Student: The target is a PRC-barrel domain-containing protein from Capillimicrobium parvum, or possibly one domain of it.

Its sequence is: MVVSQRHREWIGHRVDDQHGVRIGTVEEVFIDPETTLTWILVAMGRFTRRHTLVPVRDVVPGDSRLWMPIERSDVTSAPRATGRDAWQRGSFRSLLYRHYGLTGLPRRRGASAATAS

The starting design, a helical minibinder of 93 residues, is: MKEKLRKKLQEVLEKLRKLFKKKNSKAMDEALSFLEKLVGDFESVEELEKRADRYFNIMDRLIKEKGWEDLEEEYKKLREEFEKLIEEYKKEQ

Structure prediction before any mutation:
Amino acid sequence: MVVSQRHREWIGHRVDDQHGVRIGTVEEVFIDPETTLTWILVAMGRFTRRHTLVPVRDVVPGDSRLWMPIERSDVTSAPRATGRDAWQRGSFRSLLYRHYGLTGLPRRRGASAATAS
Amino acid sequence: MKEKLRKKLQEVLEKLRKLFKKKNSKAMDEALSFLEKLVGDFESVEELEKRADRYFNIMDRLIKEKGWEDLEEEYKKLREEFEKLIEEYKKEQ
């Protein structure tokens, strides 16, 4: 995943679940070049800032708040990011896509360049 | 049959958009846009039902937070109509 140039204004916004329960704050916005899906890096907690990636596909942006059409428990049970490099690993991204039910999206891995010519 | 459901649901969403148009809420506009896209693109009625419920829950919360009590009765009627159309379609299957 790479840093997205879109949605930069979301950084610092509060993120809530569908019931208005606070999940965290947007720290960064990424795009996955293989699926073109945008992901937000959400910082959670006060003492030890845990980080998780949440897919934008289902985000409702408001004034200074993002609304997720999910429950906070779906986010807290997602694969945990143990540093900024975690989402560069294909196995970690696969776990995220599976957790959020996004495995049906088209992927542009490797072989398509050989057949396009 | 699925196209009949899609068209009826789109009519309900048009009424919802008209209902909230004067409030000029960016969050409500985005929630309605996601619902419109979902209704236009769905393959599974079960997936449609699940995802639509989530957006309606956000809309419920927006109405409460903004204090739009004047629209609440009509909103609930339209939400119920949406849900009933899906239920009726499922009974025919």

Where does it sit?

Tutor: Structures and outcomes here are all computed, and nothing is measured. The site is mostly loops. The target offers Gln18 to Gly20, the stretch from Asp58 to Pro61, the strand residues Arg65 and Trp67, and nearby Pro69. The binder faces them with helices 2 and 3. Each round tests one or more swaps against the running best, initially the starting design.

Student: What does V12T, in the binder's helix 1, do?

Tutor: It comes out about level in the prediction, so it is not kept. Val12 has no lasting contact with the target, and the threonine variant cannot be placed reliably, so we learn little about the interface.

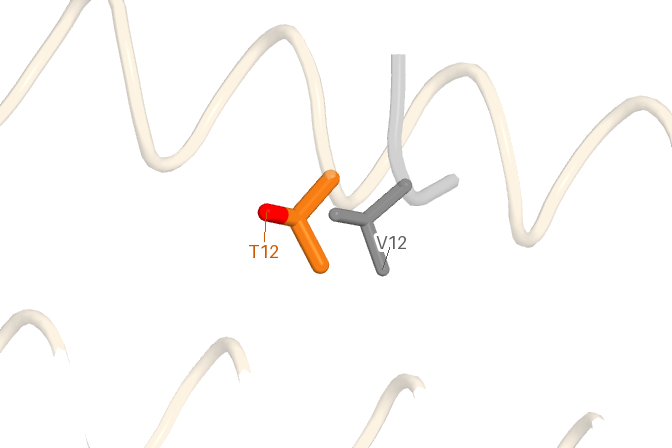
V12T, with no target residue near enough to draw; close-ups show the old side chain in gray, the new in orange and target residues in blue. The close-ups each come from a single predicted structure, whose polar contacts are dashed; the text counts only contacts that most of the models share.

Student: And Y55M, in helix 3?

Tutor: The prediction is again roughly a tie. Methionine keeps the tyrosine's packing against the target's Val60 and Pro69 but has no hydroxyl to hydrogen-bond with Asp58. The binder's Ala31 and Phe34 also lose their packing. These losses bring no evident penalty, which suggests the tyrosine's bond is dispensable.

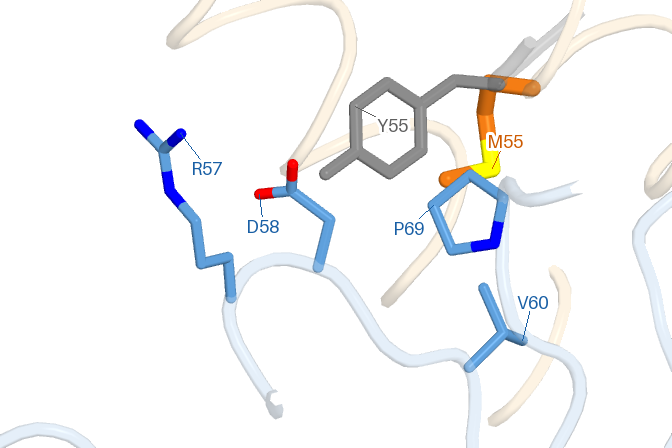
Y55M beside target residues Arg57, Asp58, Val60 and Pro69.

Student: How does A31Y fare in helix 2?

Tutor: It comes out behind in the prediction. Ala31 rests its methyl group against the target's Val60. A tyrosine ring may be too bulky for that spot, though the variant's placement is too uncertain to show a clash.

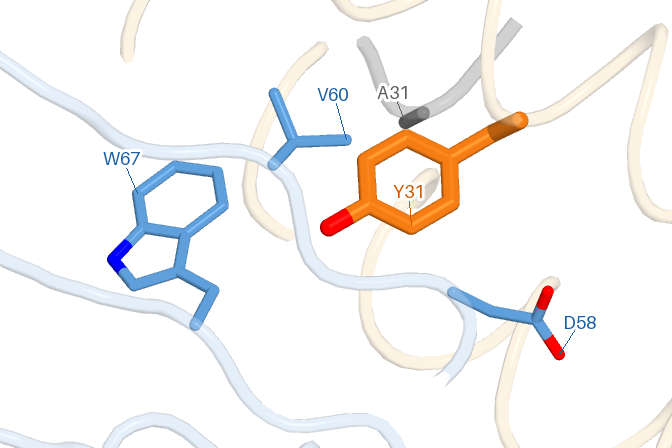
A31Y with the target's Asp58, Val60 and Trp67.

Student: What about I58W+R61F, both in helix 3?

Tutor: In the prediction, the pair comes out behind. The binder's Ile58 lies against the target's Gln18, Trp67 and Pro69, and its Arg61 against Gly20 and Trp67. New aromatic rings could crowd this patch, but there is no dependable pose, and neither swap can be blamed alone.

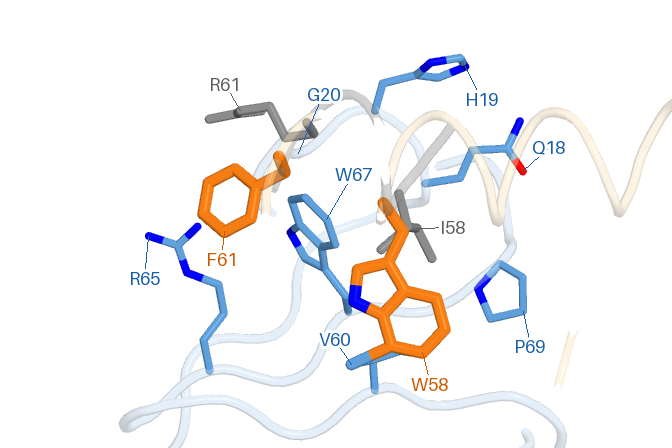
I58W+R61F among target residues including Gln18, Gly20, Trp67 and Pro69.

Student: What happens with the charge reversal E30K, in helix 2?

Tutor: It makes no real difference to the prediction. Lysine touches the target's Pro61 just as glutamate does, while the binder's Tyr55 loses contact with Val60. Proline is uncharged, so this contact probably depends little on the charge at the side chain's tip.

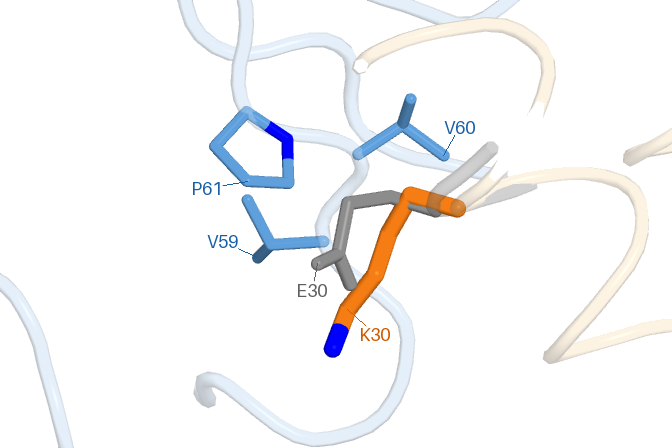
E30K near the target's Val59, Val60 and Pro61.

Student: And F34Y, one turn along?

Tutor: That comes out about even in the prediction. Phe34 packs against the target's Val59 and Val60. Tyrosine packs against Asp58 and Val60 and adds a hydrogen bond to the backbone of Val59. The backbone is thus within reach, but this bond brings no clear gain.

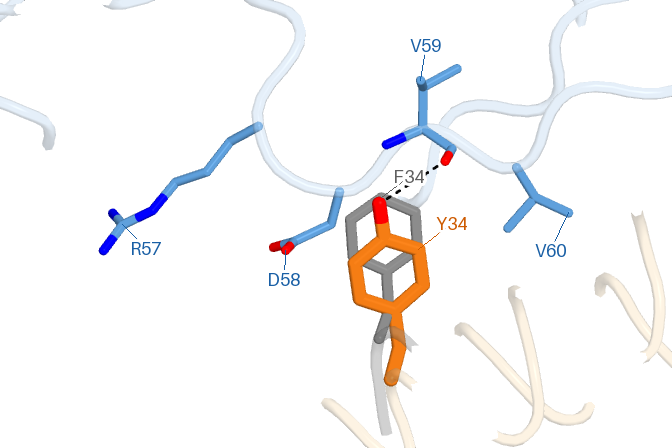
F34Y alongside target residues Arg57 to Val60.

Student: What does E65I do in helix 3?

Tutor: It comes out behind in the prediction. The binder's Glu65 forms a salt bridge with the target's Arg65 and leans on Trp67. Isoleucine cannot pair with a charge, which is a plausible cause, although its own contacts are unresolved.

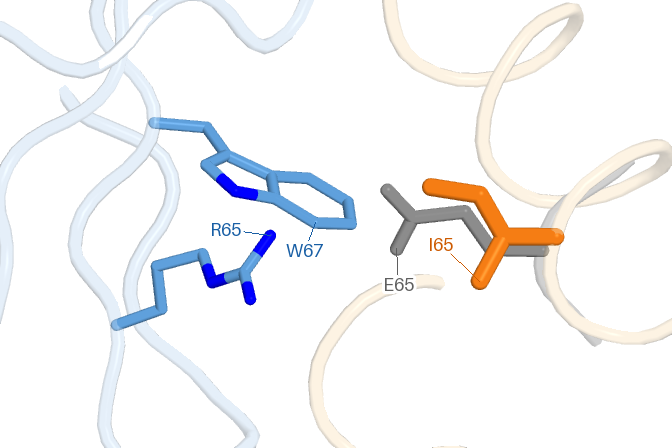
E65I with the target's Arg65 and Trp67.

Student: How about A27F+R54A, on helices 2 and 3?

Tutor: Together they finish about level in the prediction. Ala27 only grazes the target's Val60, Pro61 and Gly62, while Arg54 packs against Gln18 and Pro69. With no trustworthy pose, we cannot tell whether both swaps are harmless or one offsets the other.

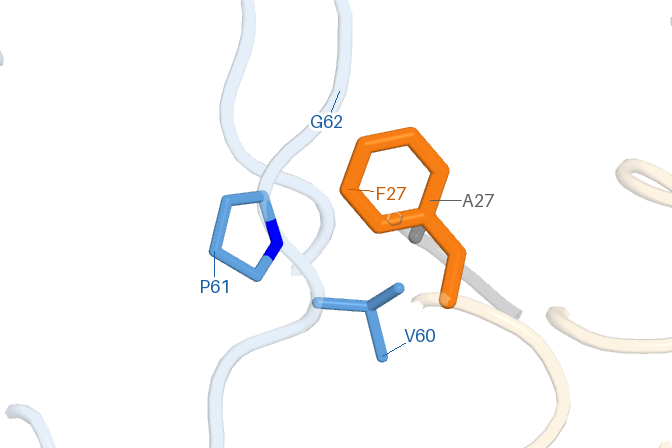
The A27F swap beside target residues Val60, Pro61 and Gly62.

Student: What of I58L by itself?

Tutor: The prediction has it coming out behind. Leucine matches isoleucine in size and greasiness but branches one carbon farther out. Its placement is uncertain, yet the result suggests that shape matters where the binder meets the target's Gln18, Trp67 and Pro69.

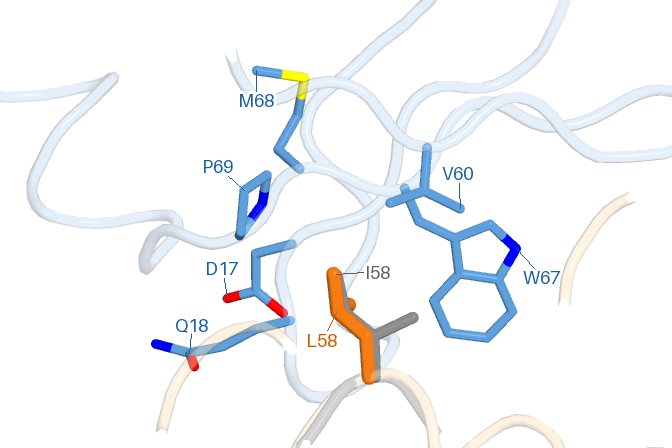
I58L laid onto the earlier design's pose, with target residues including Gln18, Val60, Trp67 and Pro69.

Student: And I58T?

Tutor: It also comes out behind in the prediction. Threonine branches like isoleucine but is shorter and polar, and this variant has no clear pose either. Taken with leucine, it suggests that the target's patch around Trp67 and Pro69 needs both isoleucine's shape and its nonpolar bulk.

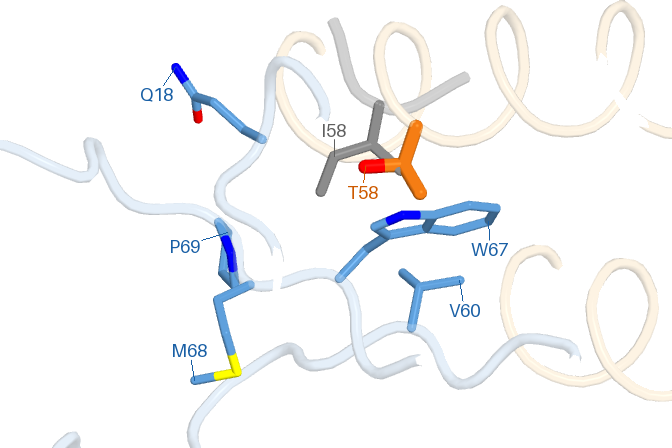
I58T facing the target's Gln18, Val60, Trp67, Met68 and Pro69.

Student: What does E65K give?

Tutor: A design that comes out behind in the prediction. A positive charge replaces the acid that pairs with the target's Arg65. Repulsion is possible, though no reliable pose shows it. Since isoleucine also loses here, the missing salt bridge is the simpler inference.

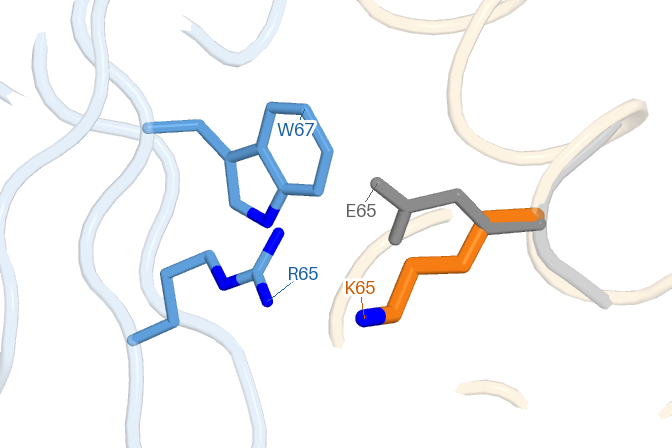
E65K laid onto the earlier design's pose, with target residues Arg65 and Trp67.

Student: How does E30P+F34L do in helix 2?

Tutor: The prediction barely moves. The original residues cover the target's Val59, Val60 and Pro61. Proline can disturb a helix, and leucine is smaller than phenylalanine, but the new contacts are unknown and do not explain the tie.

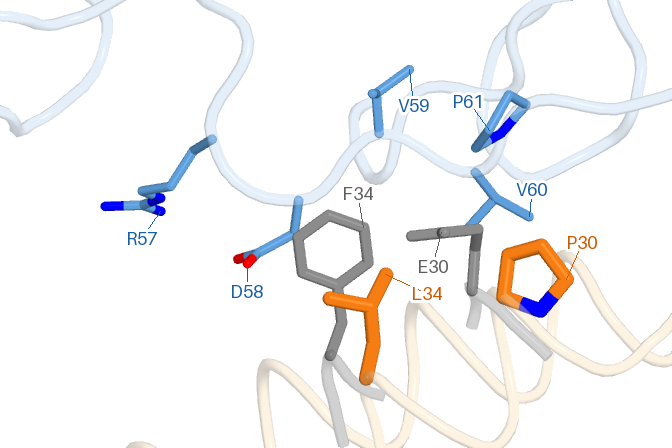
E30P+F34L along target residues Arg57 to Pro61.

Student: And R54E, in helix 3?

Tutor: This reversal comes out behind in the prediction, so the starting design is still the running best. Arg54 lies along the target's Gln18 and Pro69, while glutamate's position is uncertain. Alanine was tolerated here alongside A27F, so the trouble may be the added negative charge more than the loss of arginine.

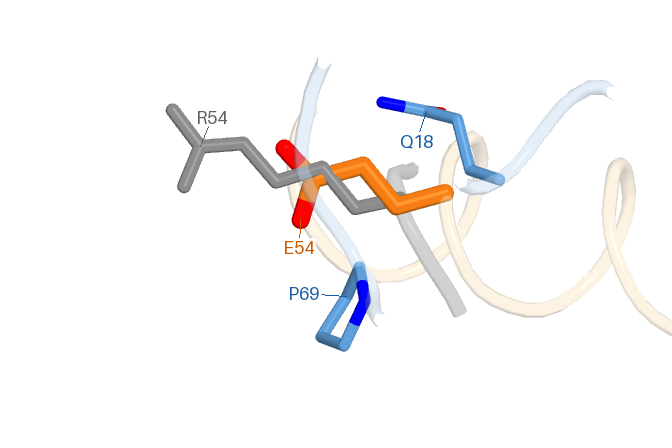
R54E with the target's Gln18 and Pro69.

Student: What happens with F34N?

Tutor: It comes out far ahead in the prediction and becomes the running best. The ring's packing against the target's Val59 and Val60 gives way to a hydrogen bond with the Val59 backbone, and the binder's Ala27 now packs against Gly62. Tyrosine bonded to that backbone too without a gain, so the bond alone is not the explanation. Perhaps a short polar side chain lets helix 2 sit better against the loop.

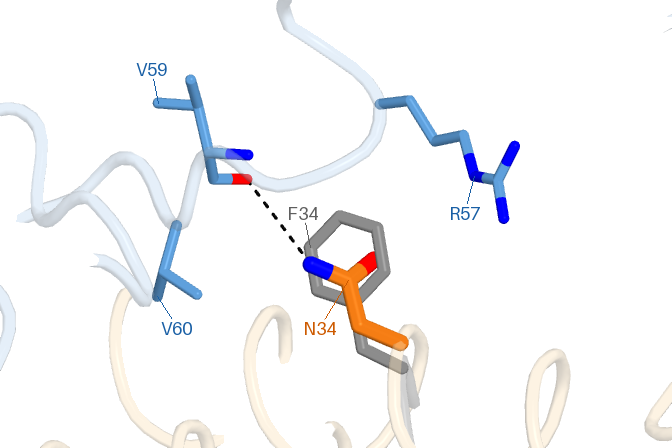
F34N near target residues Arg57, Val59 and Val60.

Student: On that design, what does R61H+Y75F do?

Tutor: The pair comes out ahead in the prediction, and both swaps are carried forward. In this design the binder's Arg61 packs only against the target's Trp67. Histidine keeps that contact, adds His19 and Gly20, and hydrogen-bonds to the His19 backbone. Binder position 75, in helix 4, makes no stable contact before or after.

Elsewhere, the binder's Ala27 shifts from Gly62 to Trp67, its Glu65 leaves Trp67, and its Lys66 loses a salt bridge with Asp63. Histidine's compact polar ring seems suited to the loop, but neither swap is tested alone, so the credit stays with the pair.

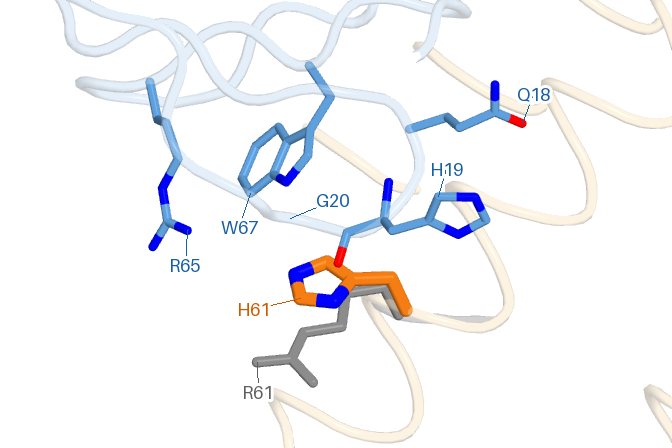
The R61H swap with the target's Gln18, His19, Gly20, Arg65 and Trp67.

Student: What about R54F+Y55H, neighbors in helix 3?

Tutor: They come out far behind the running best in the prediction. Phe54 keeps the arginine's contacts with the target's Gln18 and Pro69 and spreads onto Asp58, Val60, Trp67 and Met68. His55 still touches Asp58 but loses the tyrosine's hydrogen bonds to it and its packing on Val60. The binder's Asn57 also loses its hydrogen bond and packing with Gln18, and its Lys26 leaves Gly62. The wider contact may come at the expense of the surrounding fit, though either swap could be responsible.

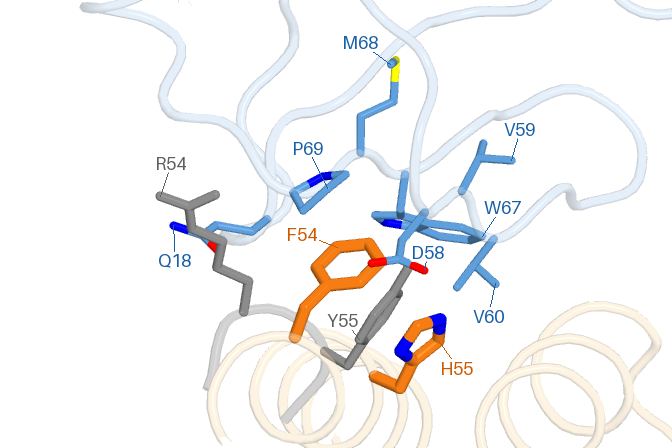
R54F+Y55H among target residues including Gln18, Asp58, Val60, Trp67 and Pro69.

Student: And E30Q+E65D?

Tutor: In the prediction, that variant comes out behind. The binder's Gln30 keeps the contact with the target's Pro61 and adds Val60, while its Lys26 loses Gly62. Asp65 retains a negative charge but no longer holds the salt bridge with the target's Arg65, presumably because it is a carbon shorter. That fits the earlier losses at this position, although the swaps are not separated here.

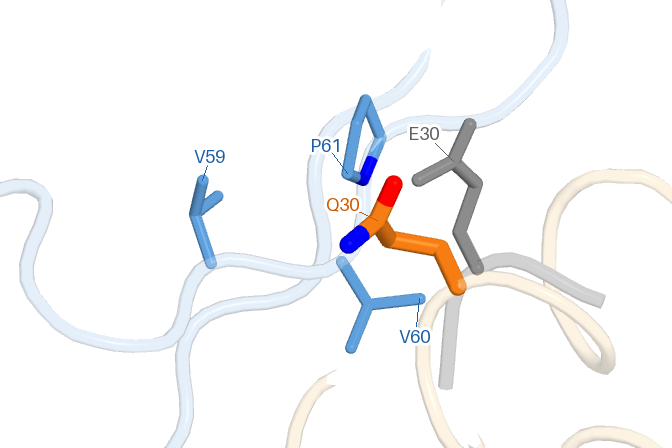
The E30Q swap beside the target's Val59, Val60 and Pro61.

Student: How does Y55L fare?

Tutor: It comes out far ahead in the prediction and takes over as the running best. Tyr55 hydrogen-bonds to the side chain and backbone of the target's Asp58 and packs against Asp58 and Val60. Leucine keeps only the Asp58 packing, so the contacts do not account for the gain. A compact, helix-friendly side chain may fit better, but simply removing the ring is no guarantee: methionine only tied, in the starting design, and histidine lost alongside R54F.

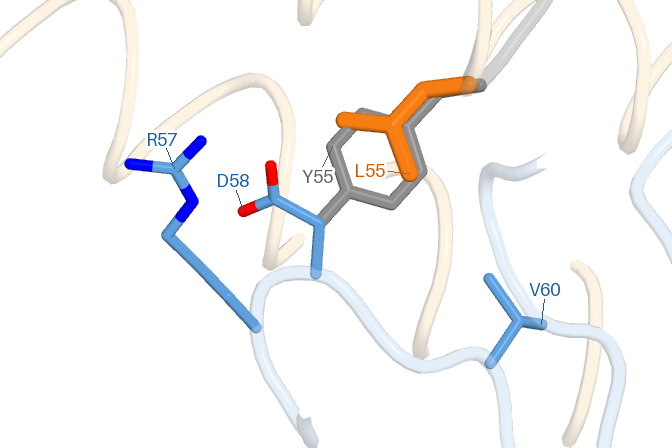
Y55L with target residues Arg57, Asp58 and Val60.

Student: What does A27S do in helix 2?

Tutor: It comes out about level in the prediction and is not kept. Serine trades alanine's packing against the target's Trp67 for a hydrogen bond to the Pro61 backbone. Meanwhile the binder's Lys26 loses its packing and backbone hydrogen bond with Gly62. The gain and losses may roughly cancel.

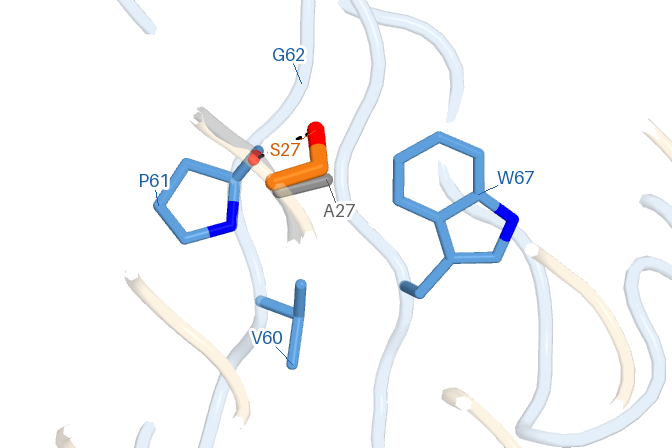
A27S near the target's Val60, Pro61, Gly62 and Trp67.

Student: Which design is best overall?

Tutor: The one carrying F34N+Y55L+R61H+Y75F. It comes out far ahead of the start in the prediction, with a confidently modelled interface, though whether it really binds is unknown.

Its sequence is: MKEKLRKKLQEVLEKLRKLFKKKNSKAMDEALSNLEKLVGDFESVEELEKRADRLFNIMDHLIKEKGWEDLEEEFKKLREEFEKLIEEYKKEQ

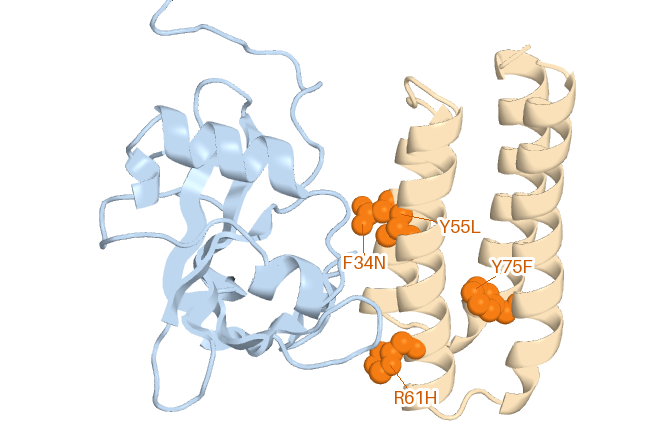
The whole final complex, with the target in pale blue, the binder in pale orange and the side chains that differ from the start as orange spheres.

Student: So what does this target want from a binder?

Tutor: On helix 3, the predictions favor isoleucine at 58, packed against the target's Gln18, Val60, Trp67 and Pro69, with Leu62 also on Trp67. They favor glutamate at 65, long enough to reach the target's Arg65, and leucine at 55 against its Asp58. The binder's Arg54, Asn57 and His61 supply hydrogen bonds to the Pro69 backbone, Gln18 and the His19 backbone, respectively, though His61 is supported only together with Phe75. Its Glu47 and Arg51 form salt bridges with the target's Arg57 and Asp58, but no round tests them.

On helix 2, the predictions favor a short polar asparagine at 34, bonding to the backbone of the target's Asp58 and Val59, and a small alanine at 31 against Val60. The binder's Lys26 holds Gly62, and positions 27 and 30 look more forgiving.

They disfavor a bulky ring at binder position 31, an acid at 54, leucine or threonine at 58, and swaps that break the salt bridge from 65. Both paired swaps that put new aromatic rings on the helix 3 face near position 58 also lose. Overall, the predictions favor compact side chains that fit these loops over simply adding contacts.